The starting design was a nanobody directed at an ArsR family transcriptional regulator from Nitrososphaerota. It lay against the target with CDR2, CDR3 and part of its framework.

Target sequence: MIITTQALKKAILAALADEDMTKILNAVMVISKSVNSIMREQNIPYTTAYRKIKWLLKQGLLVVDRIEITPDGKKSSLVHATLQSIAVKYEQDGMIIVEAEENLNALKKVMKKFLSME

Starting nanobody: QWQLVESGGGLVQAGGSLRLSCTASGFTISTNHSGWYRQTAGNEREWVAFILIIGVTKYADSVKGRFTISRDNAKNTVYLQMNSLKPEDTAVYYCAARVLIVRRGFLTERYWGQGTPVTVSS

This is the structural model for those sequences.
């Protein structure tokens, strides 16, 4: 789909330009993971990973997939990338076109939870 | 207190149109997923339409092509434009949002509006 909202286009471009954010998005493209799993796997300090995942969630570039109970009994959310296959085109008139594919796996999970009566 | 308030329901003839509104207070609609459900007497609520933070929209097959979900972020409001209404669209319509609770673990909670009744007469 072509991204027409300027705010979302800017958010995608900012995320792609950030090394930590691209690591986060790639890590959760296929399967959802917790903040702690992303932090460890991508070697990102906890406070940095937390802040950038929060921002990505607020932009809608990440979605919460499900809740897991950690071994210490605490709740932890697993996050998934919302988009996949992002393409950026710079046109000769200076226009920037952003095309992205929906991550159907992630969207099906979000819709399933939204449809749930729980 | 976080609230969703629906409006715009009423009585309409078959083939007519209505626009439902759902205004959020206490939280921002544009940074949360939202949608519409409906419920007929004696049945469970059924999903009607859904809009993601990124603006992707999805619809139940029974309303696809007739209903349009949209939002106005400046008014903190989600809309359901219902066209070509049929008697089987008669229900109480509920707005819902899944709100991100920003704390350790990134939990979400689903909030419901009180509902707005829609009656489609033949």
């Amino acid at each position: 789909m072509i991204i027409t909202t300027q705010a979302l286009k800017k958010a995608i471009l900012a995320a792609l330009a950030d090394e930590d954010m691209t690591k986060i998005l790639n890590a959760v493209m296929v399967i959802s993971k917790s903040v702690n799993s992303i932090m460890r796997e991508q070697n990102i300090p906890y406070t940095t990973a937390y802040r950038k995942i929060k921002w990505l969630l607020k932009q809608g570039l990440l979605v919460v997939d499900r809740i897991e109970i950690t071994p210490d009994g605490k709740k932890s959310s697993l996050v998934h990338a919302t988009l996949q296959s992002i393409a950026v085109k710079y046109e000769q008139d200076g226009m920037i076109i952003v095309e992205a594919e929906e991550n159907l796996n992630a969207l099906k999970k979000v819709m399933k939870k939204f449809l749930s009566m729980e | 207190q976080w609230q969703l308030v629906e409006s715009g329901g009423g009585l309409v003839q078959a083939g007519g149109s209505l626009r439902l509104s759902c205004t959020a207070s206490g939280f921002t609609i544009s940074t949360n997923h939202s949608g519409w459900y409906r419920q007929t007497a004696g049945n469970e609520r059924e999903w009607v339409a859904f809009i993601l933070i990124i603006g992707v929209t999805k619809y139940a097959d029974s309303v696809k092509g007739r209903f349009t979900i949209s939002r106005d972020n400046a008014k903190n409001t989600v809309y359901l434009q219902m066209n070509s209404l049929k008697p089987e669209d008669t229900a109480v319509y509920y707005c819902a949002a899944r709100v991100l609770i920003v704390r350790r673990g990134f939990l979400t909670e689903r909030y419901w509006g009180q509902g707005t009744p829609v009656t489609v007469s033949s």

All structures and binding outcomes described here were computed, and none was measured. Numbering runs sequentially along each chain, without an antibody scheme, and residues belong to the nanobody unless marked as the target's.

Y37, W47 and F50 gathered around the helix bearing target M111, F114 and L115. In CDR2, I54 touched target L8, G60 and L83, and K58 formed a salt bridge with target E102. In CDR3, F106 lay among target V35, Y50, I53, K54 and L57, while L107 met target I67 and K75. This design was the first template, the running best from which each variant was made and against which it was compared.

The G35N/G105I variant was predicted to bind more tightly and became the template. N35 rested against target F114, which glycine had only grazed. I105 traded a backbone hydrogen bond to target S77 for packing against target I67 and K75. Both swaps added side-chain contact, so the gain could not be assigned to either alone.

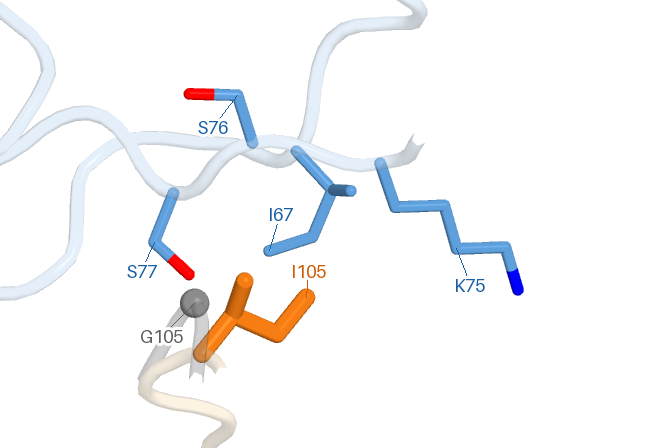
G105I beside target I67, K75 and S77, with the old side chain gray, the new one orange and target residues blue. In every panel, a dashed line is a polar contact in that particular model; a bond that most other predictions lack is treated as absent in the text.

For V56N/L100M/R104Y/F106E, predicted affinity was far lower, and no reliable pose emerged. V56 had touched target M1, E102 and L107, and F106 had occupied a largely nonpolar pocket. Burying a glutamate there would probably be costly, although the other swaps may have contributed.

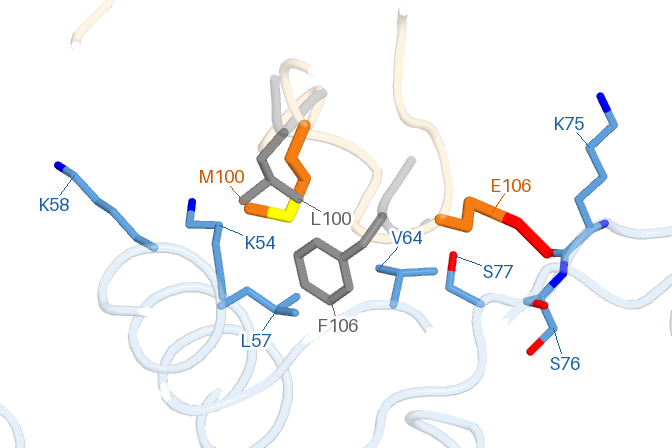
F106E and L100M with target K54, L57, K58 and S77.

F50Y/R103Y/I105Y/L107W was predicted to bind much more weakly and could not be placed with confidence. In the template, F50 met target M111 and F114, while I105 and L107 shared target I67. An added hydroxyl against the helix, or bulky rings against the strand, may have fitted poorly.

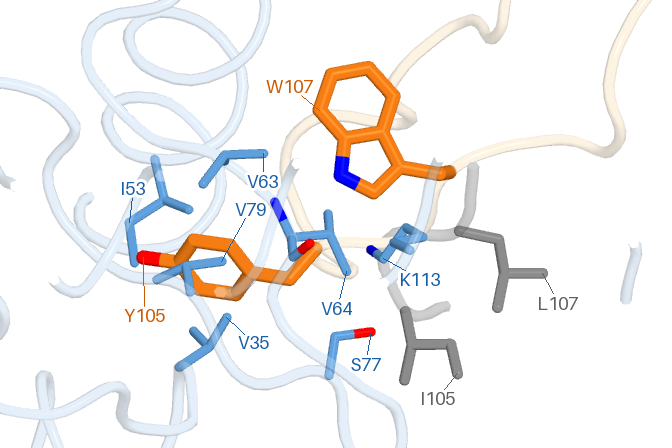
I105Y and L107W, overlaid on the template's pose, with target V63, V64 and S77.

With L52N/L100F/F106V/L107E, predicted affinity fell sharply, and the binding mode was uncertain. L52 and L107 had touched target F114 and I67, respectively. Polar replacements plausibly suited those nonpolar partners badly, and valine offered much less surface than the F106 ring.

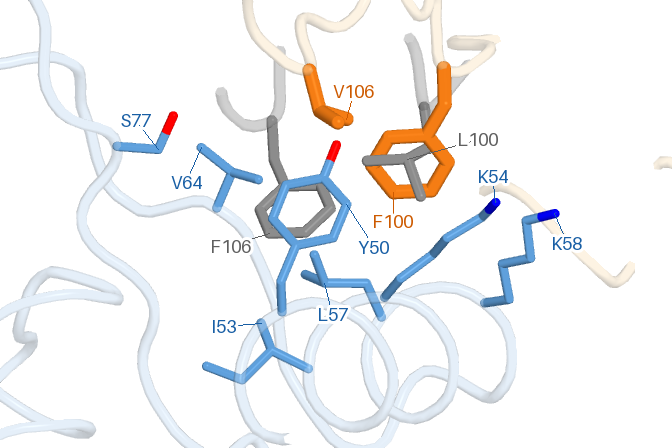
F106V and L100F, overlaid on the template's pose, with target Y50, L57 and K58.

N35G/R98D/R104G/F106P was predicted to bind more weakly. P106 kept a backbone hydrogen bond to target S77 but, of the ring's five packing partners, reached only target L57. G35 gave up most of the contact with target F114, and D98 no longer touched target K113. Reduced packing was a likely cause.

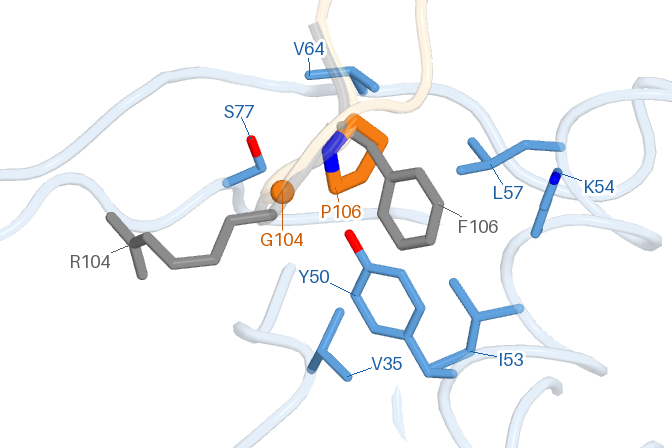
F106P and R104G with target Y50, L57 and S77.

The pair R103N/F106Y gave far lower predicted affinity. Y106 kept the phenylalanine's neighbors and added a hydrogen bond to the backbone of target Y50, while position 103 lost its own backbone bond to that residue. Nearby, I105 and T108 lost target I67 and V64. The hydroxyl may have unsettled the loop, but the contacts did not fully explain so large a drop.

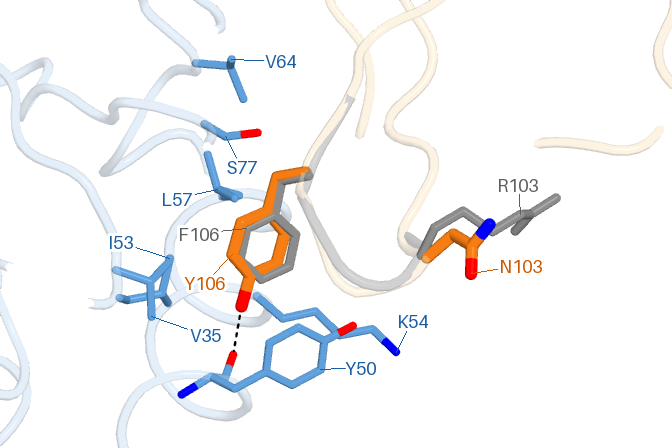
F106Y and R103N with target V35, Y50, I53 and L57.

N35D/I105Y/F106L/R110Y was expected to bind far more weakly and yielded no dependable pose. R110 had hydrogen-bonded to the backbone of target F114, S116 and M117, a network tyrosine was unlikely to reproduce. Losing the F106 ring and placing a charge near target F114 were other possible costs.

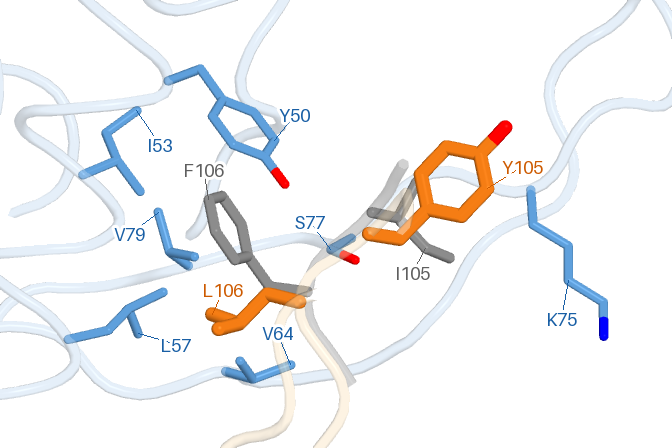
F106L and I105Y, overlaid on the template's pose, with target Y50, L57, K75 and S77.

Predicted affinity was higher for K58R/R98D/V102T/R104G, which became the template. R58 preserved the salt bridge to target E102 but no longer touched target M111. D98 largely withdrew from target K113 and F114, T102 kept target K54, and G104 lacked the arginine's hydrogen bond to target K75. Since contacts were mostly lost, they did not account for the improvement.

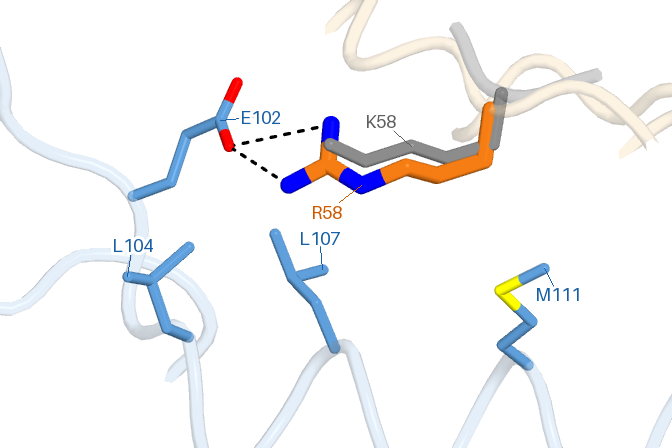
K58R with target E102, L104, L107 and M111.

F50R/V56T/D98E/I105V was predicted to bind much more weakly, with no trustworthy pose. F50 had lain against target V110, M111 and F114. This hydrophobic face offered no countercharge for arginine, making F50R a plausible, though unisolated, cause.

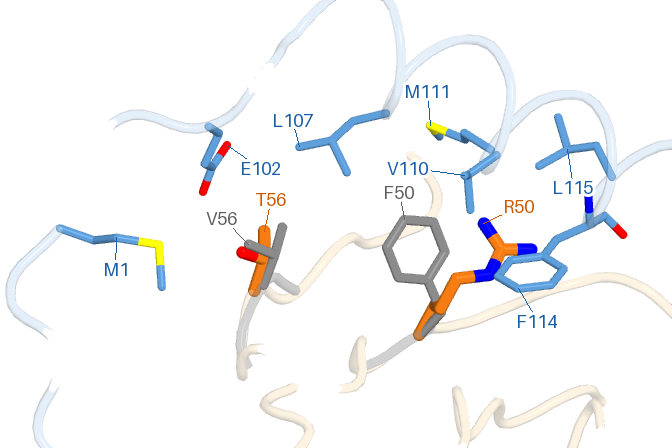
V56T and F50R, overlaid on the template's pose, with target M1, E102, M111 and F114.

For I53L/R58I/L100F/F106S, predicted affinity was far lower. The pose shifted, and S106 made none of the ring's packing contacts. I58 touched target L104 and K108 but could not form the salt bridge. New contacts from L53 and F100 to target K58 apparently did not compensate.

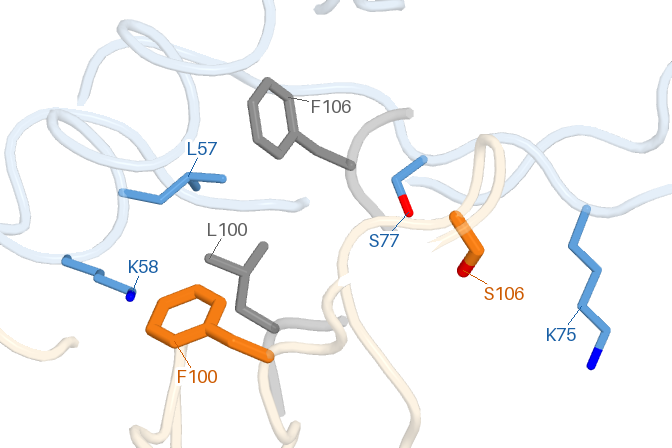
F106S and L100F with target L57, K58, K75 and S77, the template overlaid on the new pose.

I53Q/I54L/V56F/F106N was predicted to bind more weakly. In a shifted pose, Q53 hydrogen-bonded to the backbone of target K58, L54 kept the isoleucine's partners, and F56 added target L83. The small, polar N106, however, only brushed target Y50 and K75, and the vacated pocket probably outweighed the CDR2 gains.

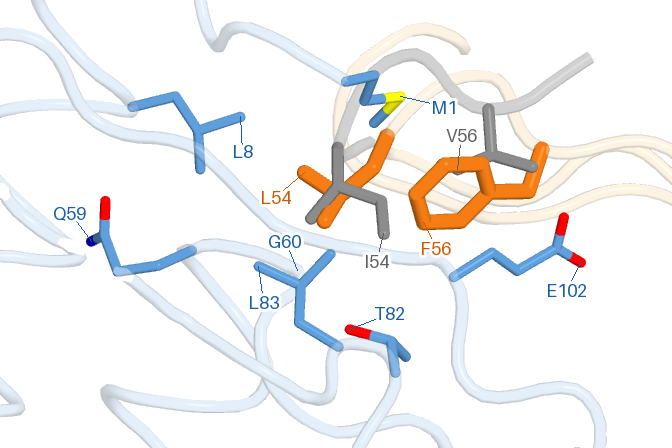
I54L and V56F with target M1, L8, G60 and L83.

D98N/T102A/I105V/T108S left predicted affinity about the same, and the template was kept. N98 settled against target F114, A102 still reached target K54, and V105 exchanged target I67 for target S76 and S77. S108 remained peripheral. These positions appeared to tolerate modest changes.

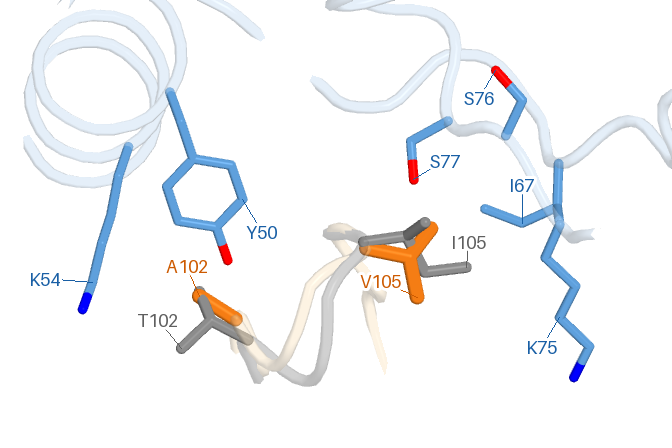
I105V and T102A with target K54, I67, K75 and S77.

T102V/I105G was predicted to bind about as tightly as the template and was not carried forward. V102 added packing and a backbone hydrogen bond to target Y50. G105 lost target I67 and K75 but bonded through its backbone to target S77, suggesting that other interactions could stand in for the isoleucine's packing.

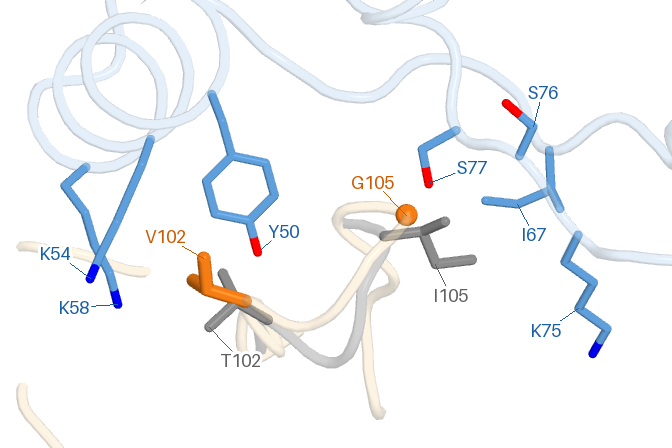
I105G and T102V with target Y50, I67, K75 and S77.

With D98T/I105L, predicted affinity was essentially unchanged, and the template stayed. T98 gained contact with target F114, while L105 held target K75 but lost target I67. These differences may have been minor or may have canceled.

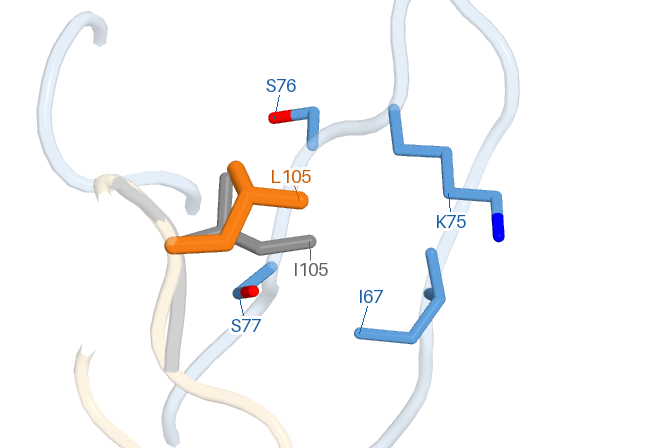
I105L with target I67, K75, S76 and S77.

N32S/S34L was predicted to bind more tightly and became the template. Neither CDR1 position made sustained contact with the target before or after. Elsewhere, T31 gained target K58, I54 gained target L61, and the T102 backbone bonded to target Y50, while contacts from I53 to target Q59 and from L107 to target I67 lapsed. The benefit was presumably indirect, perhaps through leucine packing inside the nanobody and supporting its loops.

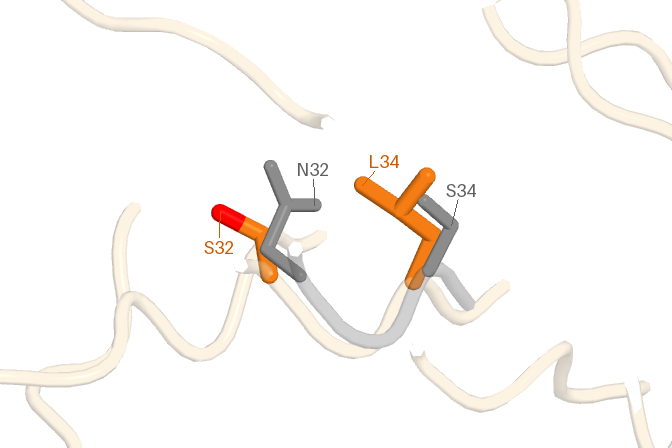
N32S and S34L, with no target residue near enough to be drawn.

T31N/F106Y had much lower predicted affinity. N31 kept its contact with target K58 and added a hydrogen bond to that residue's backbone. Y106 lost target K54, and neighboring I105 lost target I67. Tyrosine had now accompanied a large drop alongside two different swaps, suggesting that the pocket accommodated its hydroxyl poorly.

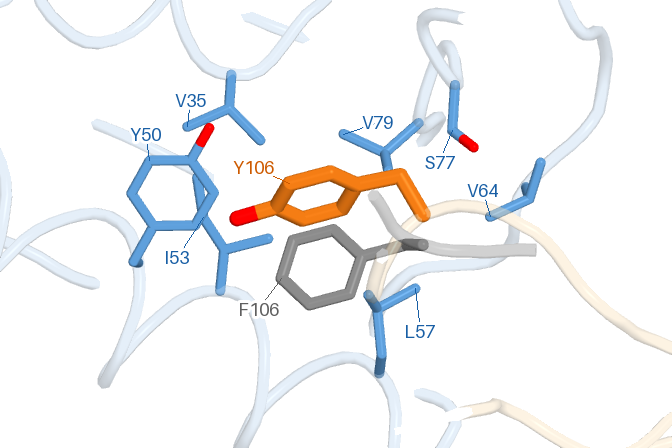
F106Y with target V35, Y50, I53 and L57.

The N35G/R103D/I105G/L107Y variant was predicted to bind more weakly. G35 lost target F114, and D103 made no lasting contact. G105 exchanged its packing for a backbone hydrogen bond to target Y50, while Y107 picked up target I67. Because I105G had been tolerated earlier, the other swaps seemed likelier causes.

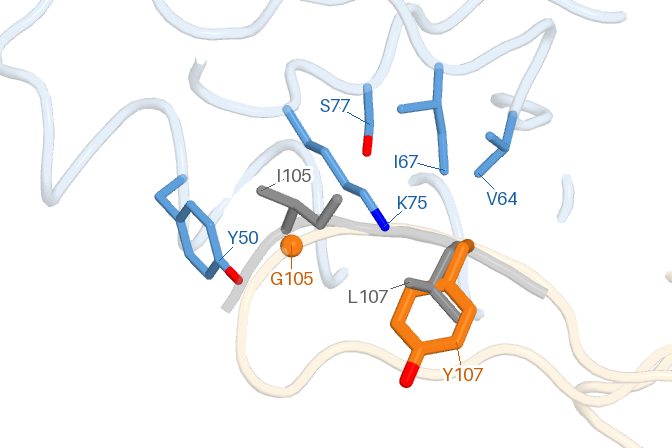
I105G and L107Y with target Y50, V64, I67 and K75.

Predicted affinity was lower with R58S/L107Y. Y107 again reached target I67, but the short, neutral S58 lost the salt bridge to target E102. N35 and F50 also lost target F114, and W47 lost target M111. The charge pair may have steadied this side of the interface, although a cost from Y107 could not be excluded.

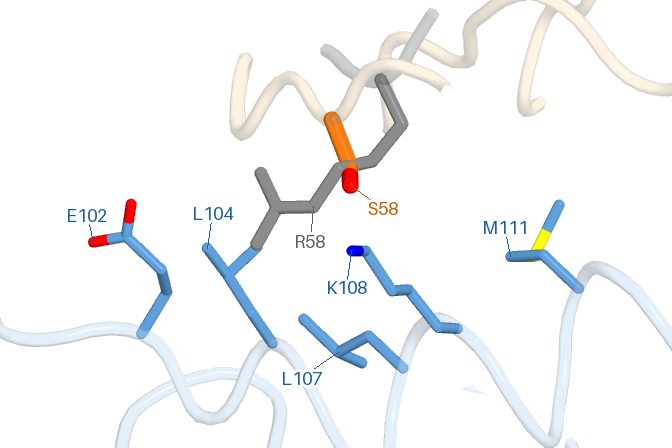
R58S with target E102, L104, K108 and M111.

L52F/F106I was predicted to bind far more weakly. F52 made firmer contact with target L107 than leucine had. I106 retained target Y50 and L57 but lost target V35, I53 and K54. Hydrophobicity alone seemed insufficient at this position, where a branched side chain lacked the reach of a flat ring.

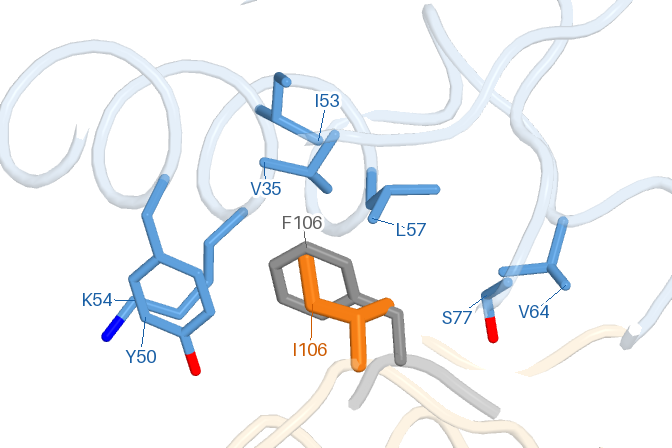
F106I with target V35, Y50, I53, K54 and L57.

The best design overall was the N32S/S34L variant, which carried N32S/S34L/G35N/K58R/R98D/V102T/R104G/G105I relative to the start. It was predicted to bind far more tightly than the starting nanobody, and its interface was modeled with confidence.

Final nanobody: QWQLVESGGGLVQAGGSLRLSCTASGFTISTSHLNWYRQTAGNEREWVAFILIIGVTRYADSVKGRFTISRDNAKNTVYLQMNSLKPEDTAVYYCAADVLITRGIFLTERYWGQGTPVTVSS

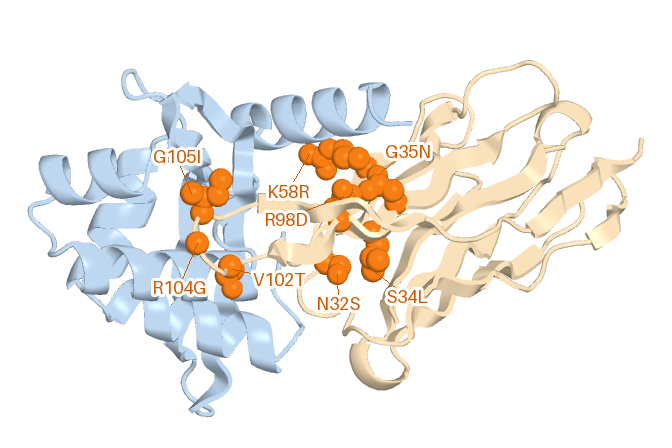
The final complex, with the target pale blue, the nanobody pale orange and side chains that differ from the start as orange spheres.

The predictions most consistently favored phenylalanine at position 106, seated among target V35, Y50, I53, K54 and L57, with its backbone bonded to target S77. It was never swapped alone, but every variant that replaced it had lower predicted affinity, whether the substitute was charged, polar, aliphatic, proline or tyrosine. The favored designs also covered the helix around target M111 and F114 with aromatic W47 and F50, supported by N35 and Y37. They placed aliphatic I54 against target L8 and L83 and V56 against target M1 and L107, and kept arginine or lysine at 58 opposite target E102.

Positions 98 and 102 accepted several side chains, and 105 accepted glycine or an aliphatic residue. S32 and L34 were favored as a pair despite making no steady target contact. Besides replacing F106, the predictions argued against arginine or tyrosine at 50, a return to glycine at 35, a neutral residue at 58, and large aromatics at 105 or 107, although each was seen only in combination with other swaps.